# Residue replacements in an antibody Fv designed against a DUF1330 protein

The target was a DUF1330 domain-containing protein from Alphaproteobacteria. Its site was a mostly helical surface bordered by loop and strand residues.

Target sequence: MAAYLIVQSTISDEAQNQKYRDAVVPLIARFGGKFIVRGAAVEALEGRHDGRRMVIFEFPSMDAIHAFWKSPEYVPVKKTREGAATLDVWAVAGVQ

Starting Fv: VH: QVQLVQSGAEVKKPGSSVKVSCKASGYTFSKHAMHWVRQAPGQGLEWMGIIRAIKDLTYYNQRFKGRVTITADESTSTAYMELSSLRSEDTAVYYCARESFLRLYLDYWGQGTLVTVSS VL: DIVMTQTPLSLSVTPGQPASISCRSSQSLDLGDDYTFLHWYLQKPGQSPQLLIYKVSNRASGVPDRFSGSGSGTDFTLKISRVEAEDVGVYYCMQILRFTGTFGQGTKLEIK

Predicted starting complex, target first:
Amino acid sequence: MAAYLIVQSTISDEAQNQKYRDAVVPLIARFGGKFIVRGAAVEALEGRHDGRRMVIFEFPSMDAIHAFWKSPEYVPVKKTREGAATLDVWAVAGVQ
Amino acid sequence: QVQLVQSGAEVKKPGSSVKVSCKASGYTFSKHAMHWVRQAPGQGLEWMGIIRAIKDLTYYNQRFKGRVTITADESTSTAYMELSSLRSEDTAVYYCARESFLRLYLDYWGQGTLVTVSS
Amino acid sequence: DIVMTQTPLSLSVTPGQPASISCRSSQSLDLGDDYTFLHWYLQKPGQSPQLLIYKVSNRASGVPDRFSGSGSGTDFTLKISRVEAEDVGVYYCMQILRFTGTFGQGTKLEIK
């Protein structure tokens, strides 16, 4: 049963945030995650959106998202984005 | 400057165990996962298992059916691979190989350890 | 369980001629954003394997530009534009996605 890690960010240091992306994407892959939305602009058809680009990773399960999020490897990777970006990160179960 | 130096060749009898060491230097040992790969004479490379960089988490090739144990000692920067219930088919050169930090390839390899299993 | 299949398993090449080695994976190795985790190794006679190409097309340090890699999804190719005597050995494609690794069967390159 697929699950989705949804990310929107505000980036204040582009170079440092690129170091974060270069580290976190391979780590996400190890837990079975892959891009299905890669920083796309959001088109608001109704309601408000704050203009941030959206990233969505598909994982094989919510457990896989939790395993990634709680992994010891993510601890130092997460630190690389301190002061460079503010993230909103959500995990949502898919159907089935 | 990164070096992986393995223990010397071993001759073992069927049914026994072997423990191969891999001493790492030139980098922060706990930052990199370590893999073990073997190669039987005239054969290709066979992946055996990994010990992850932090928390000593391991994954193994199911072909070994629990006969492989991979450990690490951070204080000595040494990884170990133990293969139990040895068979003649386990005669091979055994390599340790360091994983690049979060780039998912093996960047440095040990010199190999020949393990010969004979009656 | 990602299976890696190489063709050919053996290749005999006249010096100066090109060579091409294929690798097929049982599952896509693409993550998007140019993150494709397919690597090539060369094991020269009597030596440990060494990294040749990483992430499909990136040459490792010291690897001559006559080596190139390409491909995406499940299909990948290593090319040598002009084979030299020092290129003899066994070439392996490899992945270590999901904390597990697999190698292709190997392609032995010989000089004819």

Residues are numbered sequentially along each chain, and binder residues are marked VH or VL. All structures and binding outcomes were computed, and none was measured.

In the starting model, VH R52 and VH E99 formed salt bridges with target E73 and R30, respectively. VH L102 lay against target A23, and VH L104 against target P26 and R30. VL L31 joined target F35 through a main-chain hydrogen bond, and the backbone of VL I96 bonded to target R30. Each design was made from, and compared with, the best sequence so far, called the parent sequence.

## 1. VH D56→G and VL L31→V

Predicted affinity was higher with VH D56→G and VL L31→V, and both were carried forward. In CDR-L1, the shorter valine kept the main-chain bond to target F35 and the contact with A29, while exchanging target K34 for V25. VH position 56, in CDR-H2, made no consistent contact before or after. A β-branched residue may suit backbone pairing with a strand, although this design did not separate the two replacements.

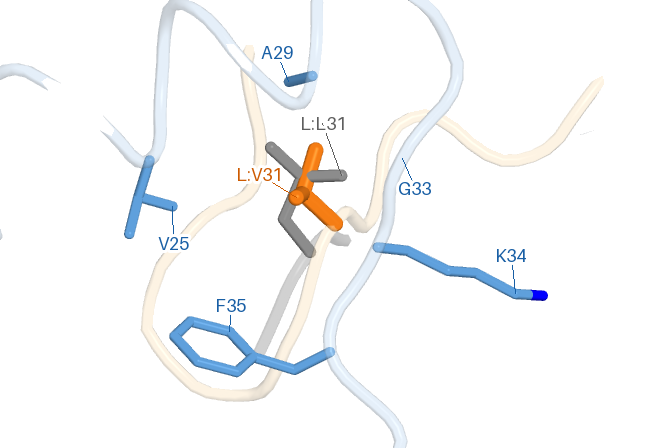
VL L31→V is shown near target V25, A29, K34 and F35, with the old side chain gray, the new one orange and target residues blue. Here and below, any dashes link polar atoms that lie close in one sampled model; the text counts only contacts that most of the models share.

## 2. VH K55→V and VL L97→S

The pair VH K55→V and VL L97→S was predicted to be harmful and was dropped. The Fv adopted a different pose, with VH V55 against target P76 and V77, whereas the lysine had met P72. In CDR-L3, serine lost the leucine's contact with target A29, possibly removing a nonpolar support for the earlier orientation.

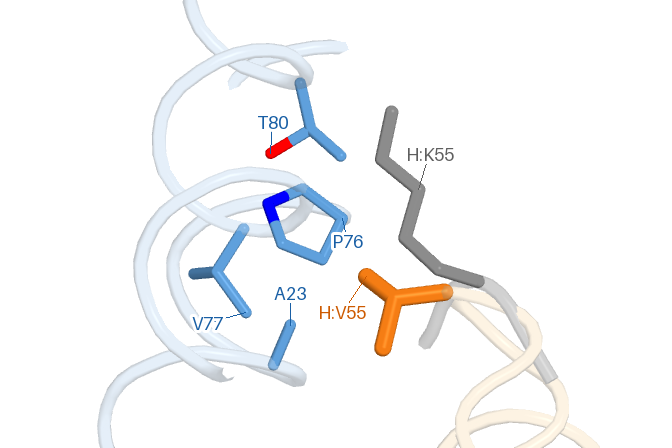
VH K55→V is shown near target A23, P76, V77 and T80, with the old binder superimposed on the new pose.

## 3. VL F37→E and VL I96→L

With VL F37→E and VL I96→L, predicted affinity was far lower, so the parent sequence stood. VL F37 had rested on target P26, and the VL I96 backbone had bonded to target R30. The new complex could not be modelled reliably. Placing a carboxylate against a nonpolar proline ring was one plausible cause.

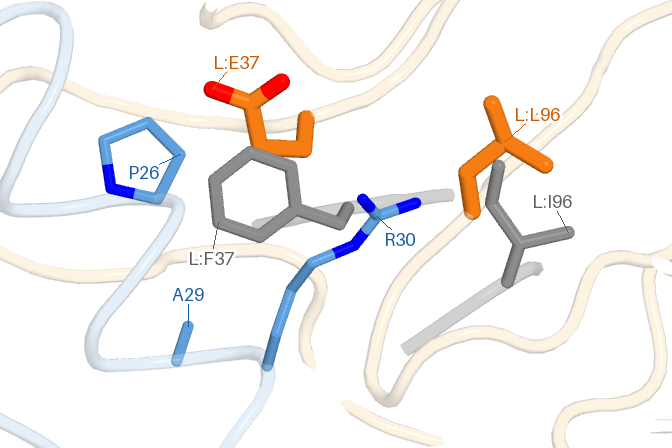
VL F37→E and VL I96→L are shown with target P26, A29 and R30.

## 4. VH S30→N and VH T58→P

VH S30→N and VH T58→P were together predicted to be helpful and entered the parent sequence. Neither position, in CDR-H1 and CDR-H2 respectively, consistently touched the target before or after, so contacts did not explain the gain. Proline restricts the backbone and may have steadied the loop carrying VH R52.

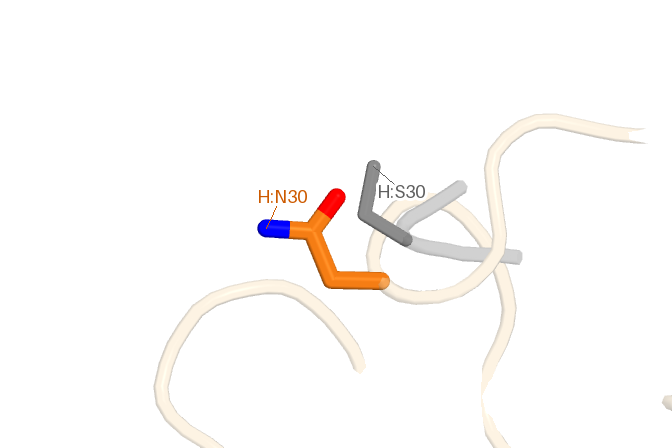
VH S30→N is shown, with no target residue close enough to be drawn.

## 5. VH I54→Y and VL F99→Y

Predicted affinity was essentially unchanged by VH I54→Y and VL F99→Y, and neither was retained. The CDR-H2 tyrosine reached target E73 and P76 as well as P72, but VH K55 lost its own contact with that proline. The CDR-L3 tyrosine stayed against target R30 and F31 and added a hydrogen bond to E73. These gains may have been offset by the lost contact and the cost of desolvating polar groups.

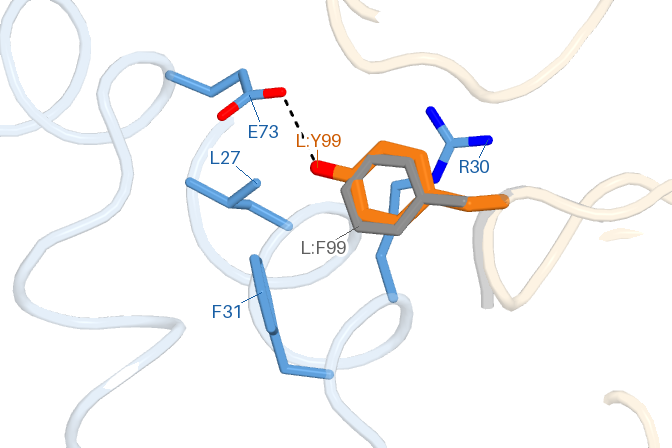
VL F99→Y is shown with target L27, R30, F31 and E73.

## 6. VH L102→W and VL I96→T

The replacements VH L102→W and VL I96→T were predicted to be harmless but offered no advantage and were not kept. In CDR-H3, leucine had contacted target A23, L27 and V77, whereas tryptophan met D22, A23 and P26. VL T96, β-branched like isoleucine, preserved the backbone bond to target R30. Among other shifts, the salt bridge to target R38 passed from VL D34 to VL D33, and VL Y35 lost its hydrogen bond to target D22. The interface appeared to have traded contacts of similar value.

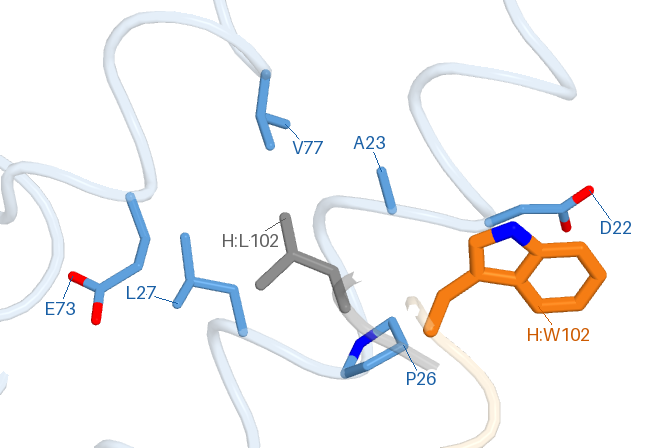
VH L102→W is shown with target D22, A23, P26, L27 and V77.

## 7. VH S100→N and VH Y105→T

Predicted affinity was far higher with VH S100→N and VH Y105→T, and this design became the parent sequence. Neither CDR-H3 position engaged the target consistently in either form. Elsewhere, VH L102 lost contact with target V77 and VL Y35 lost its hydrogen bond to target D22, so contacts did not account for the result. The replacements may have favored a loop shape that better presented the neighboring VH E99 and VH L104.

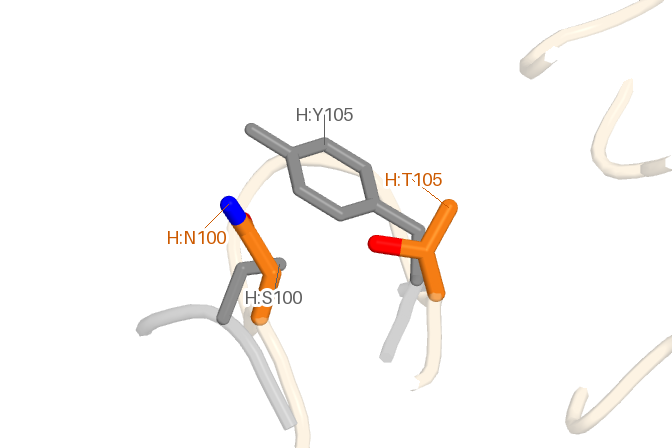
VH S100→N and VH Y105→T are shown, with no target residue near enough to appear.

## 8. VL L97→Y and VL F99→R

Combining VL L97→Y with VL F99→R was predicted to be very harmful, and the pair was discarded. The tyrosine only grazed target A29 and G32 to K34, where leucine had sat against A29. The arginine kept contact with target F31 and made a main-chain bond to R30, but no longer met E73. Target R30 also lost its contact with VH L104 and its bond to VL I96, suggesting that the new bond was a poor substitute.

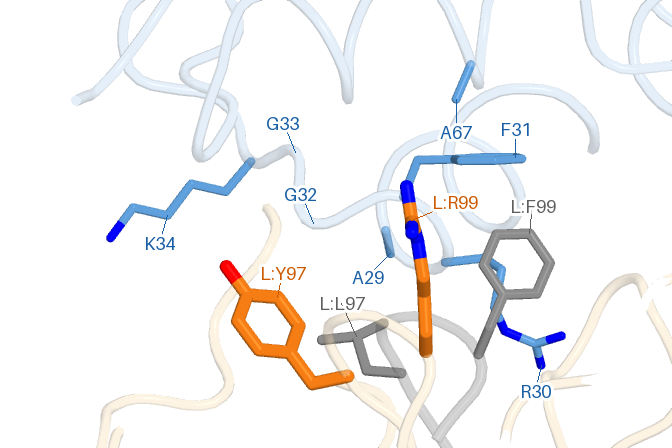
VL F99→R and VL L97→Y are shown near target A29 through K34, with the old binder superimposed on the new pose.

## 9. VL Y35→F and VL L97→D

VL Y35→F and VL L97→D gave much lower predicted affinity and were not adopted. The CDR-L1 tyrosine had spanned target V25, F35 and R38, but phenylalanine retained only V25. Aspartate gave up the leucine's contact with target A29, whose methyl group offers a charge no partner. The backbone bond to target R30 moved from VL I96 to VL R98. Reduced packing in both loops probably contributed.

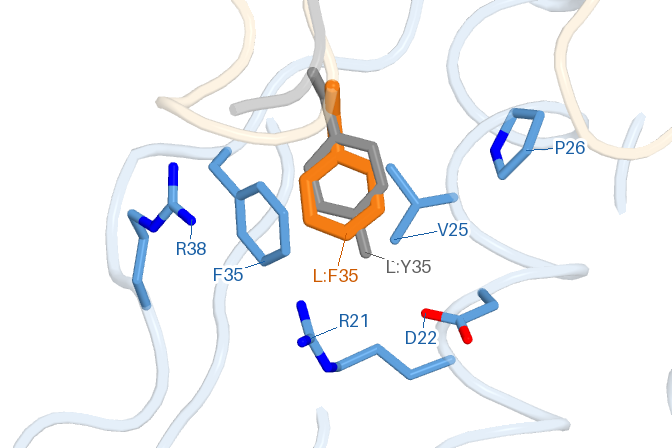
VL Y35→F is shown with target D22, V25, F35 and R38.

## 10. VL I96→N and VL F99→M

The design carrying VL I96→N and VL F99→M had far lower predicted affinity and was set aside. In the parent sequence, both residues engaged target R30, and VL F99 also met target F31 and E73. No dependable placement emerged for the variant. Losing a β-branched side chain and a flat ring together may have disturbed the fit of CDR-L3.

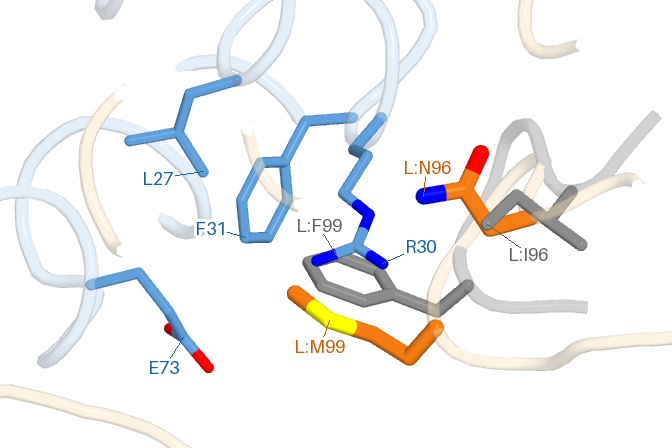
VL F99→M and VL I96→N are shown with target L27, R30, F31 and E73.

## 11. VH I50→R and VH A53→N

In CDR-H2, VH I50→R and VH A53→N were predicted to be strongly harmful, leaving the parent sequence in place. Isoleucine had only brushed target R30, and arginine brought a second positive charge close to it. Asparagine lost the alanine's marginal contact with target E73. Charge repulsion was a likely cause, evidently not offset by a new backbone bond from VL L97 to target R30.

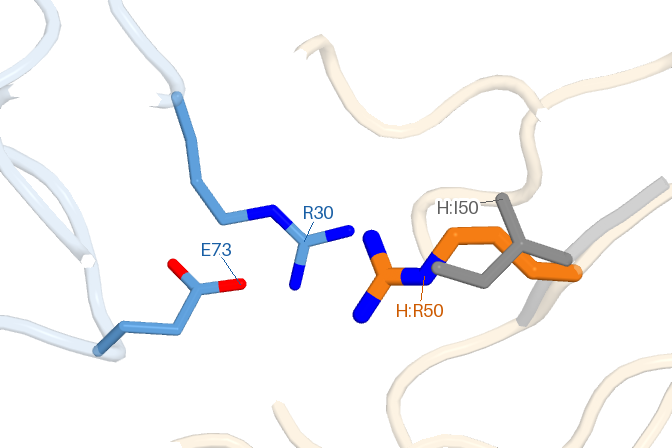
VH I50→R is shown with target R30 and E73.

## 12. VH T105→Y and VL V31→L

Predicted affinity was much lower after the reversions VH T105→Y and VL V31→L, which were rejected. VH position 105 still made no consistent contact. VL L31 lay against target A29 and K34 but lacked the main-chain bond to F35, although leucine had made it in the starting Fv. VL I96 also lost its bond to target R30, and VL F99 its contact with target E73. The result supported VH T105, VL V31 or both, without distinguishing them.

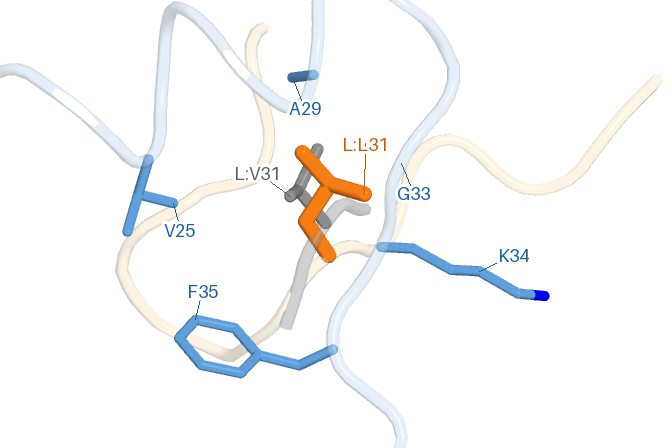
VL V31→L is shown with target V25, A29, K34 and F35.

## 13. VH I50→T and VH L104→K

VH I50→T with VH L104→K was predicted to be very harmful and was not retained. VH L104 had covered target P26 and R30, with VH I50 at the fringe of that arginine. The variant's pose was too uncertain to assign contacts. Lysine may have both weakened nonpolar packing and repelled target R30.

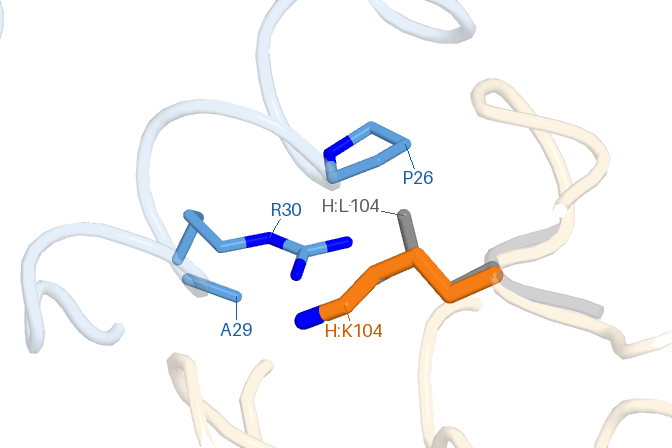
VH L104→K is shown with target P26, A29 and R30.

## 14. VH R52→Q and VH R103→D

Far lower predicted affinity followed VH R52→Q and VH R103→D, and the parent sequence was kept. VH R52 had formed the salt bridge to target E73, whereas VH R103 had no regular target partner. The new complex was not reliably placed. Neutral glutamine cannot replace an ion pair, but the charge reversal in CDR-H3 may also have mattered.

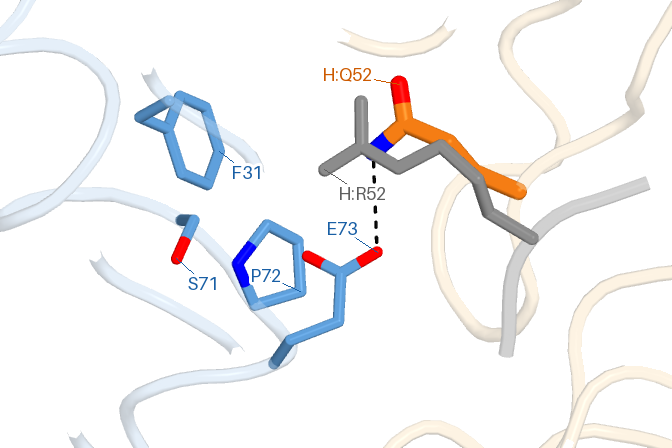
VH R52→Q is shown with target F31, S71, P72 and E73.

## 15. VL I96→V and VL L97→K

The adjacent replacements VL I96→V and VL L97→K were predicted to be highly harmful and were dropped. Valine only skimmed target R30, whose backbone partner became VL R98, and lysine lost the contact with target A29. The main-chain bond between VL V31 and target F35 also disappeared, suggesting that the disturbance spread from CDR-L3 to CDR-L1.

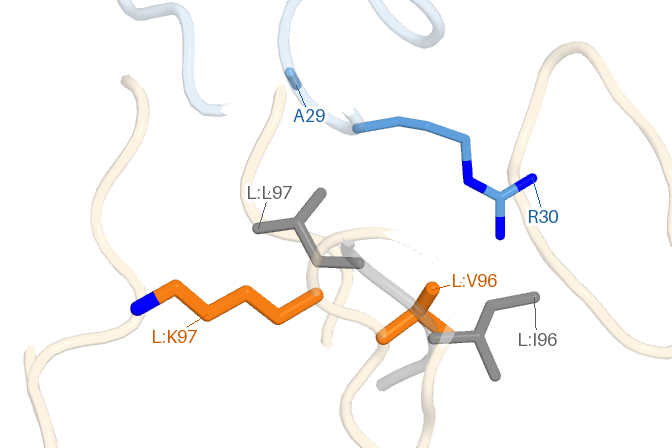
VL I96→V and VL L97→K are shown with target A29 and R30.

## 16. VL V31→D and VL Y35→W

With VL V31→D and VL Y35→W, predicted affinity was far lower, and neither was kept. The original residues had held CDR-L1 against target V25, A29, K34, F35 and R38, but the variant yielded no trustworthy arrangement. Aspartate may have suited neither the nonpolar contact nor the strand pairing, and tryptophan may have been too bulky.

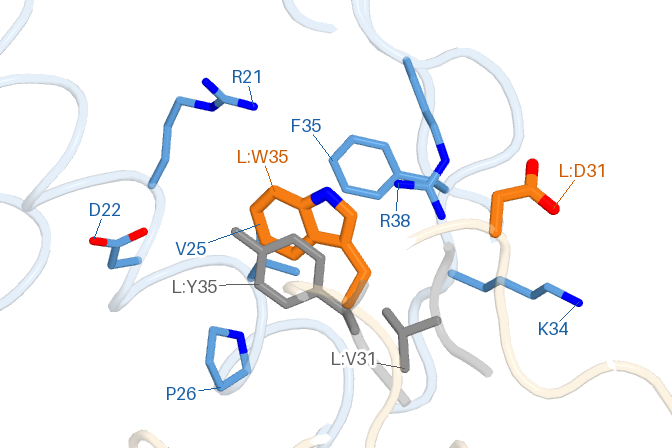
VL Y35→W and VL V31→D are shown with target V25, K34, F35 and R38.

## 17. VL V31→Q and VL G32→H

VL V31→Q and VL G32→H were predicted to be strongly harmful, so the parent sequence remained. Histidine met target F35 and R38 and hydrogen-bonded to the latter, where glycine had scarcely reached F35. Glutamine stayed against target A29 and K34 but lost the main-chain bond to F35, and VL F99 parted from target E73. The added side-chain contacts apparently could not compensate.

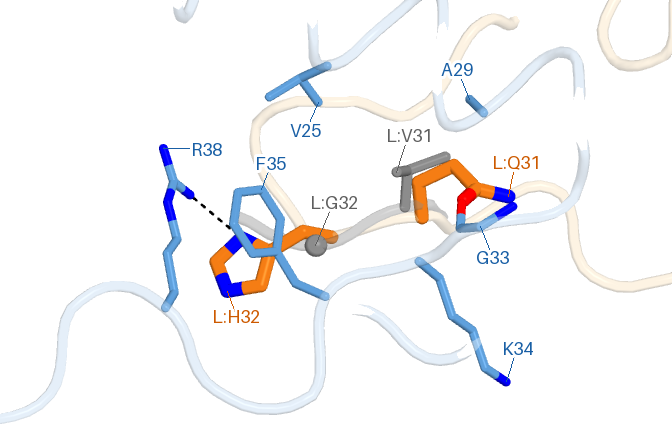
VL V31→Q and VL G32→H are shown with target A29, K34, F35 and R38.

## 18. VH L104→F and VL Y35→N

Predicted affinity was much lower for VH L104→F and VL Y35→N, and they were not carried forward. Phenylalanine kept the contacts with target P26 and R30 and added L27. The small asparagine, however, only grazed target V25, where tyrosine had covered V25, F35 and R38. VL D33 gained contact with target F35, while VL V31 lost target K34. Removal of the tyrosine ring was a plausible cause, though it was not isolated.

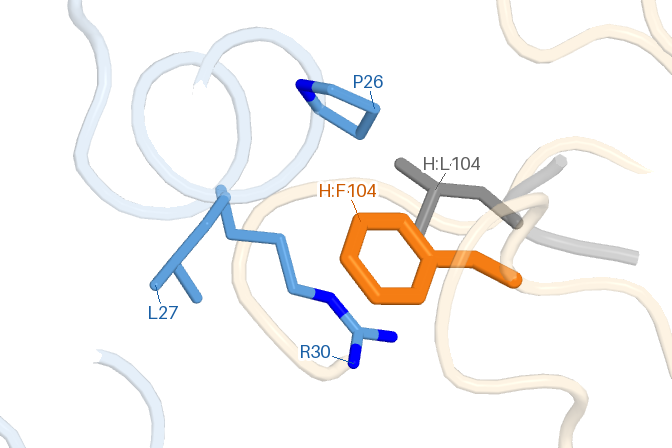
VH L104→F is shown with target P26, L27 and R30.

## The final design and the target's preferences

Design 7 was the best overall, with far higher predicted affinity than the starting Fv. It carried VL L31→V and the VH replacements S30→N, D56→G, T58→P, S100→N and Y105→T.

Final sequence: VH: QVQLVQSGAEVKKPGSSVKVSCKASGYTFNKHAMHWVRQAPGQGLEWMGIIRAIKGLPYYNQRFKGRVTITADESTSTAYMELSSLRSEDTAVYYCARENFLRLTLDYWGQGTLVTVSS VL: DIVMTQTPLSLSVTPGQPASISCRSSQSLDVGDDYTFLHWYLQKPGQSPQLLIYKVSNRASGVPDRFSGSGSGTDFTLKISRVEAEDVGVYYCMQILRFTGTFGQGTKLEIK

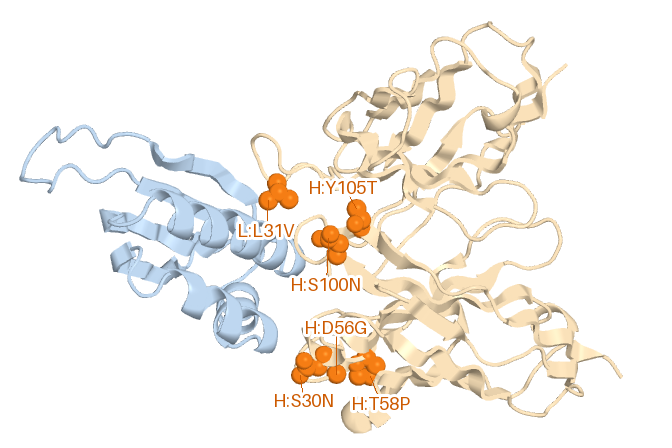
The whole final complex is shown with the target pale blue, the binder pale orange and side chains that differ from the start as orange spheres.

None of the retained VH replacements contacted the target consistently, which suggested that loop shape mattered. Because replacements came in pairs, preferences at single positions remained inferences.

The predictions favored a binder that surrounded target R30 with an acid at VH 99, a nonpolar residue at VH 104, an aromatic ring at VL 99 and a backbone bond from VL 96, where isoleucine or threonine served. On one flank, they favored arginine at VH 52 opposite target E73. On the other, they favored valine at VL 31, bonded through its main chain to target F35, with tyrosine at VL 35 and an aspartate near target R38. Leucine at VL 97 and phenylalanine at VL 37 covered target A29 and P26, respectively.

The predictions disfavored positive charge beside target R30, charged or small polar residues at the nonpolar contacts of VL 31, 35, 37 and 97, and larger side chains when their new contacts came with the loss of existing backbone hydrogen bonds.